# Substitutions in a minibinder against a Phytophthora NAD(P)-binding domain-containing protein

Target sequence: MVKYVLTGVGGNIGGHAADFAVEIKKPEDVLVLTSSDVSKISPERVANWKAKGAIVENADYLDVDSLKKVFEGAEAVAFISTWLFGDGRRGQMKNCIKAAKETGVKRPVLAS

Starting minibinder, 69 residues: DDEEEARRIARRLGKVADDPNIVHGLAIALMLKYPNVSVIEIEAEATGKRYLAVREDDNVTIIELPPSN

The site on this Phytophthora protein is largely hydrophobic. Binder helix 2 lies against a target helix bearing Ile13, His16, Phe20 and Ile24, and reaches target strand residues including Tyr4, Ala76 and Val77. Binder helix 1 also covers target Phe20 and Ile24, while binder positions 58 and 60 form main-chain hydrogen bonds with target Leu110.

All structures and effects on binding are a prediction model's estimates, presumably reasonable but not measured. Substitutions are always in the binder, and each variant is built from and compared with the best design so far, called the reference.

## Helix 2 and its flanking residues

The predicted affinity of the Leu32His + Pro35Asp variant decreases sharply. In the reference, Leu32 rests against target Tyr4, Ala76 and Val77, and Pro35 against target Arg107. The variant cannot be placed reliably, so a mismatch between polar histidine and this hydrophobic patch is only an inference.

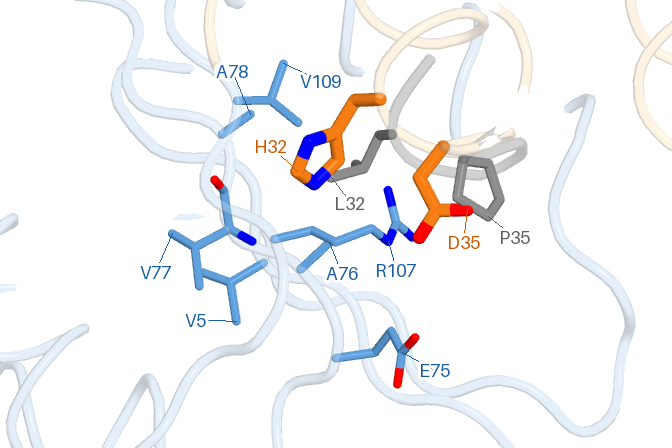
Leu32His + Pro35Asp overlaid on the reference pose near target Ala76, Val77 and Arg107, with old side chains gray, new ones orange and target residues blue. The close-ups each come from a single predicted structure, whose polar contacts are dashed; the text goes by what most predictions agree on, which may be fewer bonds.

When Ile22Thr + Gly25Val is introduced, predicted binding is greatly weakened. Ile22 originally contacts target His16 and Phe20, and Gly25 faces the same helix. No dependable binding mode emerges; branched valine may crowd the helices, while threonine offers less nonpolar surface.

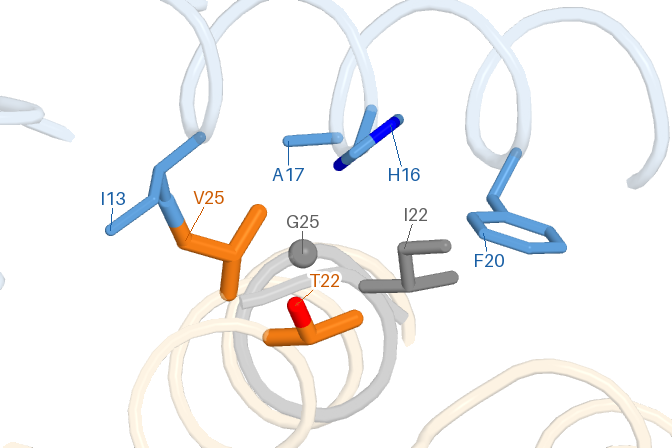
Ile22Thr + Gly25Val beside target Ile13, His16, Ala17 and Phe20.

Leu30Lys + Tyr34Thr strongly destabilizes the modelled complex. Leu30 packs against target Ile24, whereas lysine only grazes it, and position 34 trades a marginal contact with that residue for one with target Arg107. Reduced hydrophobic cover of target Ile24 is a plausible cause.

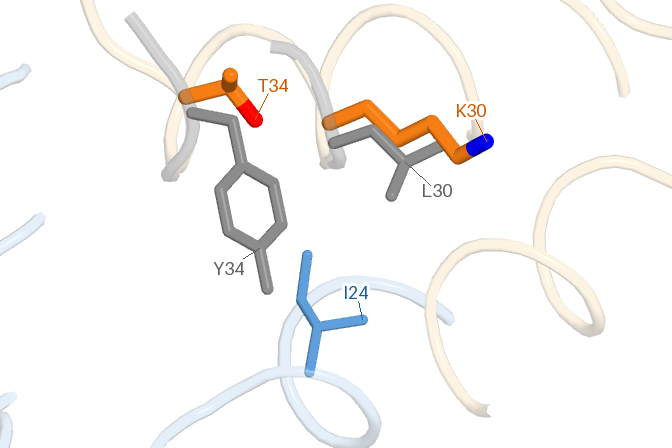
Leu30Lys + Tyr34Thr beside target Ile24.

For predicted binding, Leu13Met + Leu32Pro is very harmful. Leu13 normally covers target Phe20 and Ile24, and Leu32 meets the target strands, but the variant's placement is uncertain. Proline lacks an amide hydrogen and may distort helix 2 as well as removing leucine's packing.

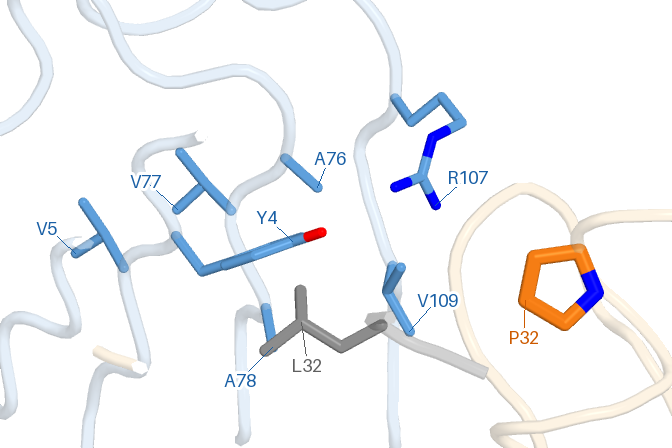
Leu32Pro overlaid on the reference pose near target Tyr4, Ala76 and Val77.

The computed affinity of the Ile9Tyr + Leu30Val + Lys33Glu + Pro35His variant falls steeply. Glu33 reaches target Tyr4 and Ala21, and His35 hydrogen-bonds to target Arg107. However, Val30 only brushes target Ile24, and binder positions 9, 13 and 16 lose their packing on the target helix, which probably outweighs the gains.

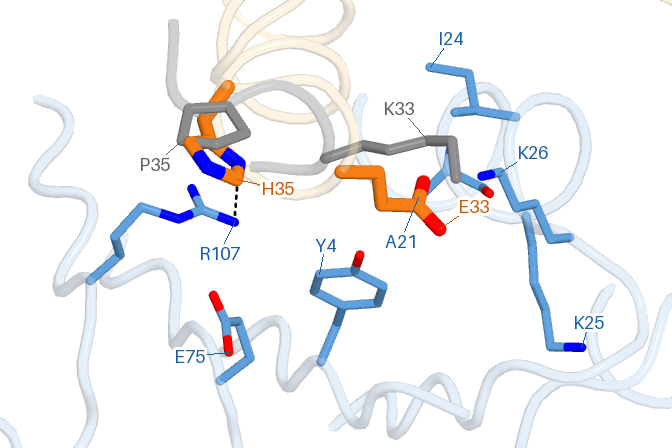
Lys33Glu + Pro35His near target Tyr4, Ala21, Ile24 and Arg107.

When Gly25Ala + Lys33Leu is introduced, predicted binding improves, and this variant becomes the reference. Alanine's methyl group packs against target Ile13, His16, Ala17 and Phe20, which glycine scarcely reaches. Leu33 gives up a salt bridge with target Asp29 but removes a like charge near target Lys26, and adds target Tyr4, Ala21 and Lys25 to its contacts. Both substitutions plausibly improve the nonpolar fit, although their contributions cannot be separated.

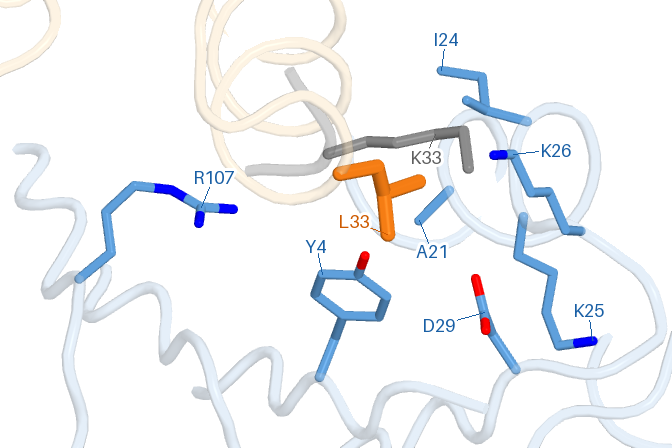
Lys33Leu among target Tyr4, Ala21, Ile24, Lys25, Lys26 and Asp29.

## The strand pairing and the helical face

Val16Lys + Ile22Gln + Asp58Gly + Asn59Lys stabilizes the modelled complex, and all four substitutions are carried forward. Positions 16 and 22 cease packing against target Phe20, although Gln22 retains target His16. Gly58 keeps only its main-chain bond to target Leu110, and Lys59 touches that residue less than asparagine does. These thinner contacts do not explain the gain.

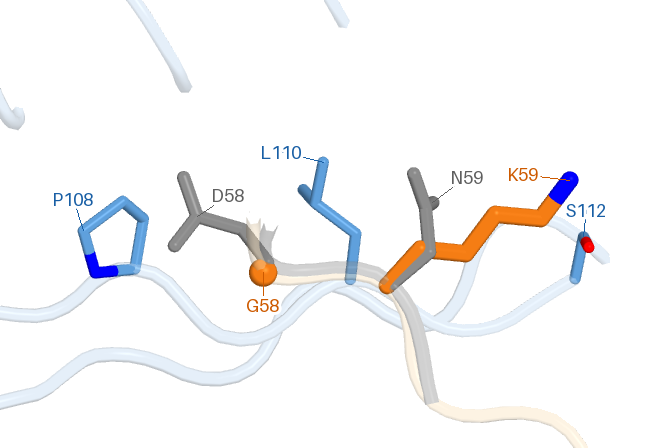
Asp58Gly + Asn59Lys beside target Pro108, Leu110 and Ser112.

Ile28Val + Leu32Trp + Lys59Val + Val60Trp is predicted to be very harmful to binding. Trp32 extends to target Val5, Leu6, Ala21 and Leu31, and Trp60 adds packing against target Val109 and Ala111. The added contacts do not account for the loss, though the bulky rings may be accommodated only with strain.

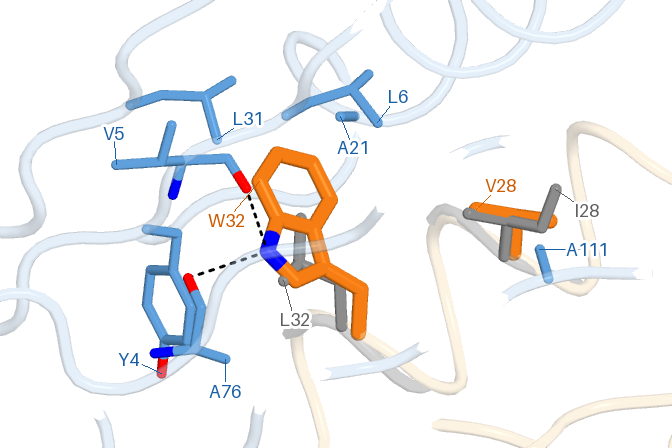
Ile28Val + Leu32Trp near target Tyr4, Leu6, Leu31, Ala76 and Ala111.

The expected affinity of the Ile9Leu + His24Pro + Ala25Tyr + Leu33Met variant decreases. Leu9 and Met33 preserve their predecessors' contacts, with Met33 also reaching target Leu31, but Tyr25 loses target Ala17 and Phe20. Tyrosine may be too large for the space alanine fills, and Pro24 may disturb helix 2.

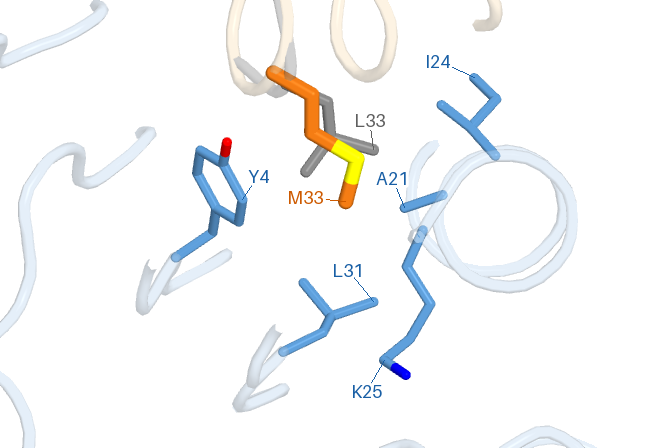
Leu33Met among target Tyr4, Ala21, Ile24, Lys25 and Leu31.

When Leu30Pro + Val60Ala enters the reference, modelled binding is much weaker. Pro30 still meets target Ile24, and Ala60 maintains the main-chain pairing with target Leu110, but binder Leu13 loses target Ile24. With most contacts intact, the cost of proline within a helix is a reasonable suspect.

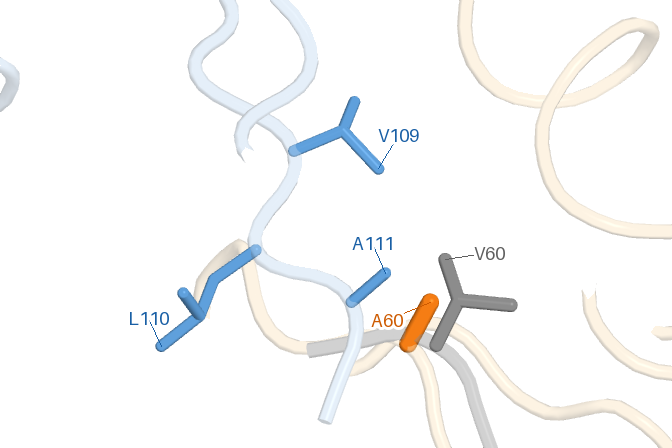
Val60Ala beside target Val109, Leu110 and Ala111.

## Helix 2 and the following loop

Leu30Gln + Tyr34Phe destabilizes the predicted complex. Phe34 packs against target Ile24 as the reference tyrosine does, whereas Gln30 largely lets go of it. This resembles the lysine and valine variants at position 30 and suggests that leucine's reach and hydrophobicity both matter.

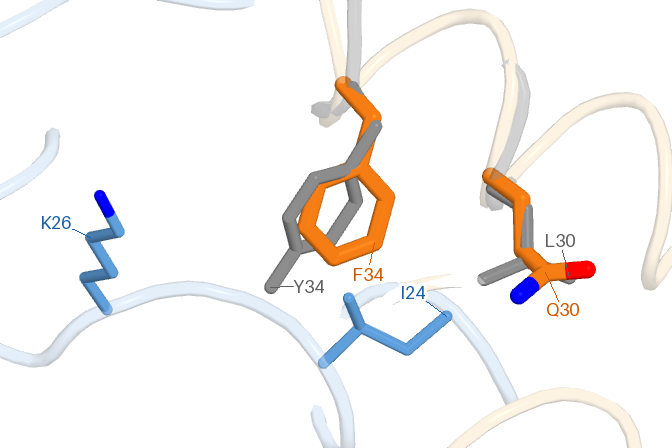
Leu30Gln + Tyr34Phe near target Ile24 and Lys26.

For computed binding, Ala17Gly + Ala25Ser + Ile28Val + Leu33Phe is highly detrimental. Ser25 hydrogen-bonds to the backbone of target Ile13, and Phe33 adds target Leu31. The shorter Val28, however, only skims target Ile80 and Ala111, Gly17 loses a light contact with target Phe20, and binder Leu32 loses target Ala78. Looser packing over the target strands may be responsible.

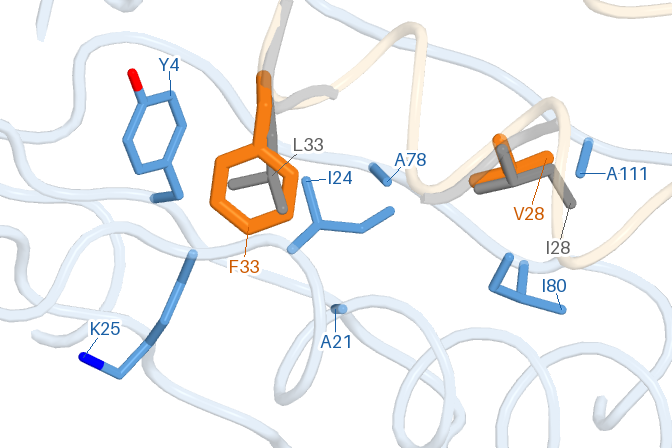
Ile28Val + Leu33Phe near target Tyr4, Ile24, Ala78, Ile80 and Ala111.

The predicted affinity of the Tyr34Ala + Arg55Ile variant decreases. Alanine cannot replace the ring's contact with target Ile24. Neither residue at position 55 contacts the target consistently, yet binder Gly58 and Val60 lose their hydrogen bonds to target Leu110, suggesting an indirect effect on the strand pairing.

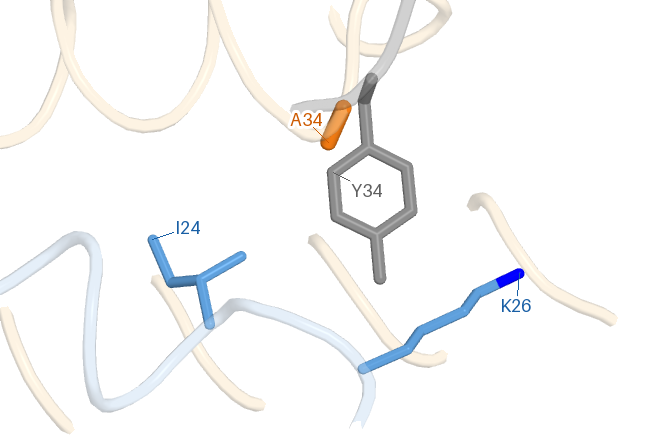
Tyr34Ala near target Ile24 and Lys26.

Introducing Gln22Asp + Pro35Val weakens predicted binding. Asp22 replaces packing against target His16 with a hydrogen bond, Val35 retains the contact with target Arg107, and binder Ala25 loses target Ile13. The new bond may not repay the lost packing and the partial desolvation of a carboxylate.

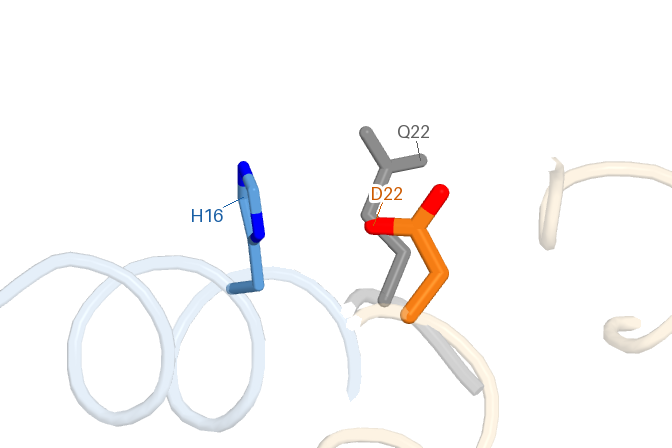
Gln22Asp beside target His16.

## Contacts around the target strands

Leu33Val + Lys59Met leaves the stability of the modelled complex essentially unchanged, and the reference is retained. Val33 keeps target Tyr4 and Ile24 but loses target Ala21 and Lys25, while Met59 packs more fully than lysine against target Leu110. The effects may offset each other, or both may be small.

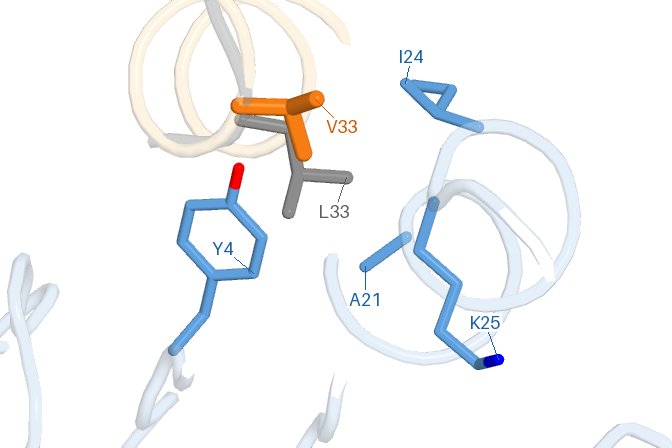
Leu33Val near target Tyr4, Ala21, Ile24 and Lys25.

Ile9Lys + Leu32Lys is expected to harm binding severely. Lys9 keeps the contact with target Ile24 and hydrogen-bonds to its backbone. Lys32 bonds to the backbone of target Val77, but binder positions 31 and 32 lose their hydrogen bonds to target Arg107. Burying a charge in leucine's nonpolar site probably costs more than the new bonds return.

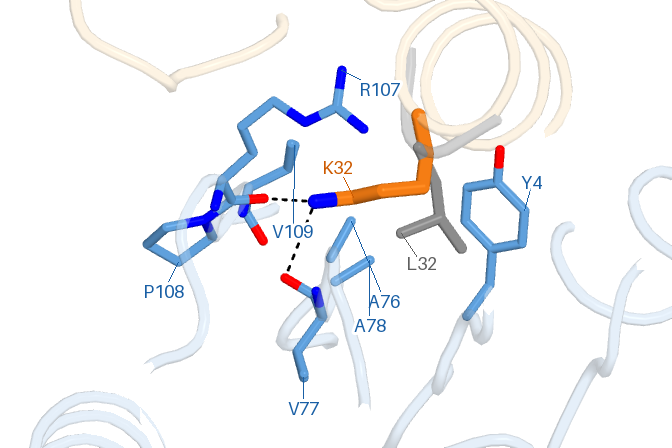
Leu32Lys among target Tyr4, Ala76, Val77, Ala78 and Arg107.

The modelled affinity of the Leu32Arg + Lys59Phe variant drops sharply. Arg32 loses leucine's contacts with target Tyr4, Val77 and Arg107. Phe59 gains packing against target Leu110, but binder Gly58 loses its bond to that residue. Again, a charged side chain appears poorly suited to position 32.

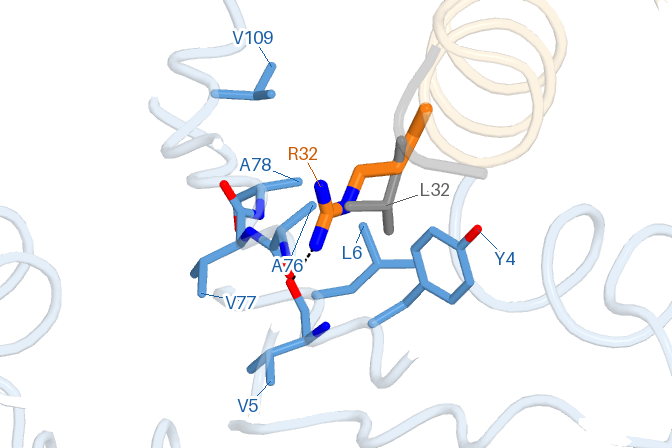
Leu32Arg near target Tyr4, Ala76, Val77 and Ala78.

When Leu26Glu + Lys59Leu is introduced, computed binding is greatly weakened. Glu26 stays against target Phe20, Leu59 gains packing against target Leu110, and binder Tyr34 loses target Ile24. A carboxylate on an aromatic surface seems the likelier liability, since the variant carrying hydrophobic Met59 is tolerated.

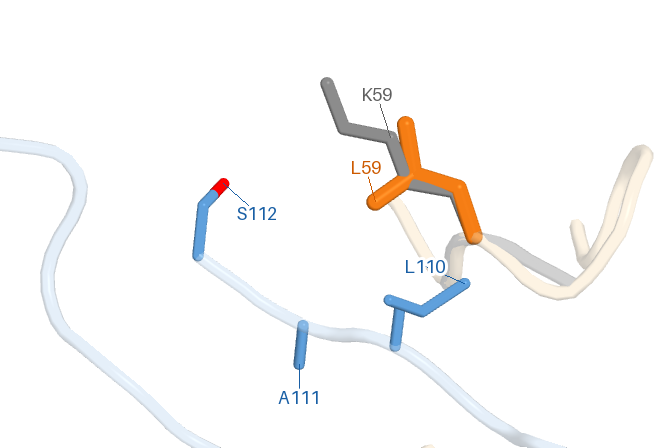
Lys59Leu beside target Leu110, Ala111 and Ser112.

Pro35Ala + Glu45Pro stabilizes the predicted complex and is carried forward. Pro35 packs against target Arg107, whereas alanine makes only glancing contact with target Glu75 and Arg107. Position 45 has no persistent target contact before or after. The contacts leave the improvement unexplained, although both substitutions could alter loop conformation.

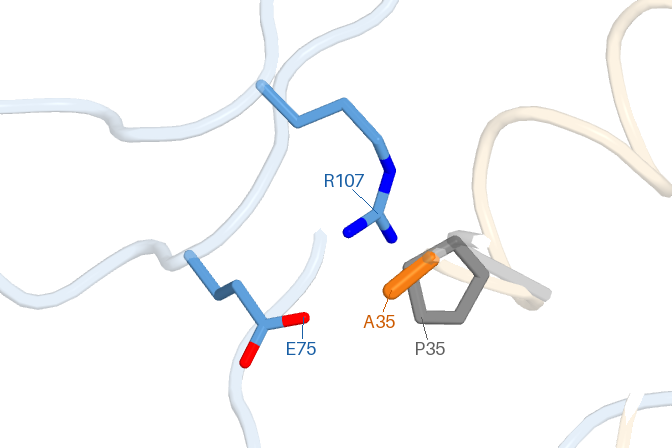
Pro35Ala near target Glu75 and Arg107.

## The interface as a whole

This last variant is the best overall, with a confidently modelled interface and far better predicted binding than the starting design. It carries Val16Lys + Ile22Gln + Gly25Ala + Lys33Leu + Pro35Ala + Glu45Pro + Asp58Gly + Asn59Lys.

Final sequence: DDEEEARRIARRLGKKADDPNQVHALAIALMLLYANVSVIEIEAPATGKRYLAVREDGKVTIIELPPSN

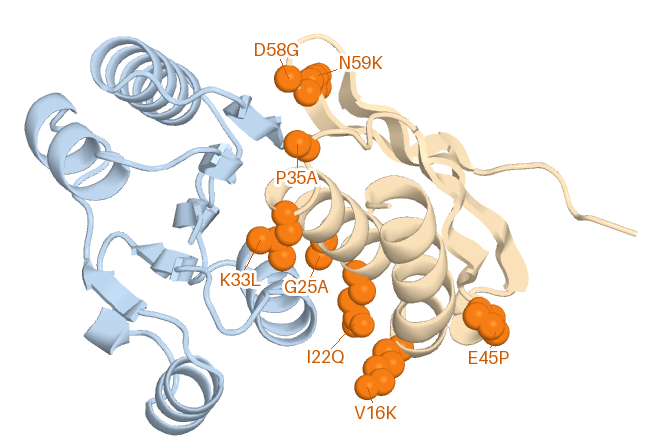
The final complex, with the target pale blue, the binder pale orange and side chains that differ from the start as orange spheres.

The predictions favor a continuous hydrophobic face on binder helix 2, although every variant combines substitutions and single-position preferences remain inferences. Small Ala25 and Ala29 sit against the target helix, Ile28 reaches target Ile80 and Ala111, and Leu32 fills the patch formed by target Tyr4, Ala76, Val77 and Ala78. Position 33 suits an aliphatic residue such as leucine.

Around this core, binder Ile9, Leu13, Leu26, Leu30 and Tyr34 supply nonpolar cover for target Phe20 and Ile24. Main-chain hydrogen bonds link binder positions 31 and 32 to target Arg107, and positions 58 and 60 to target Leu110. In the final model, binder Arg55 also bonds to the backbone of target Pro108.

The predictions disfavor charged or polar residues at binder positions 26, 30 and 32, proline within helix 2, side chains larger than alanine at 25, and shortened ones at 28, 30 and 34. They favor a close fit of moderately sized nonpolar side chains over added bulk or extra hydrogen bonds within the hydrophobic site.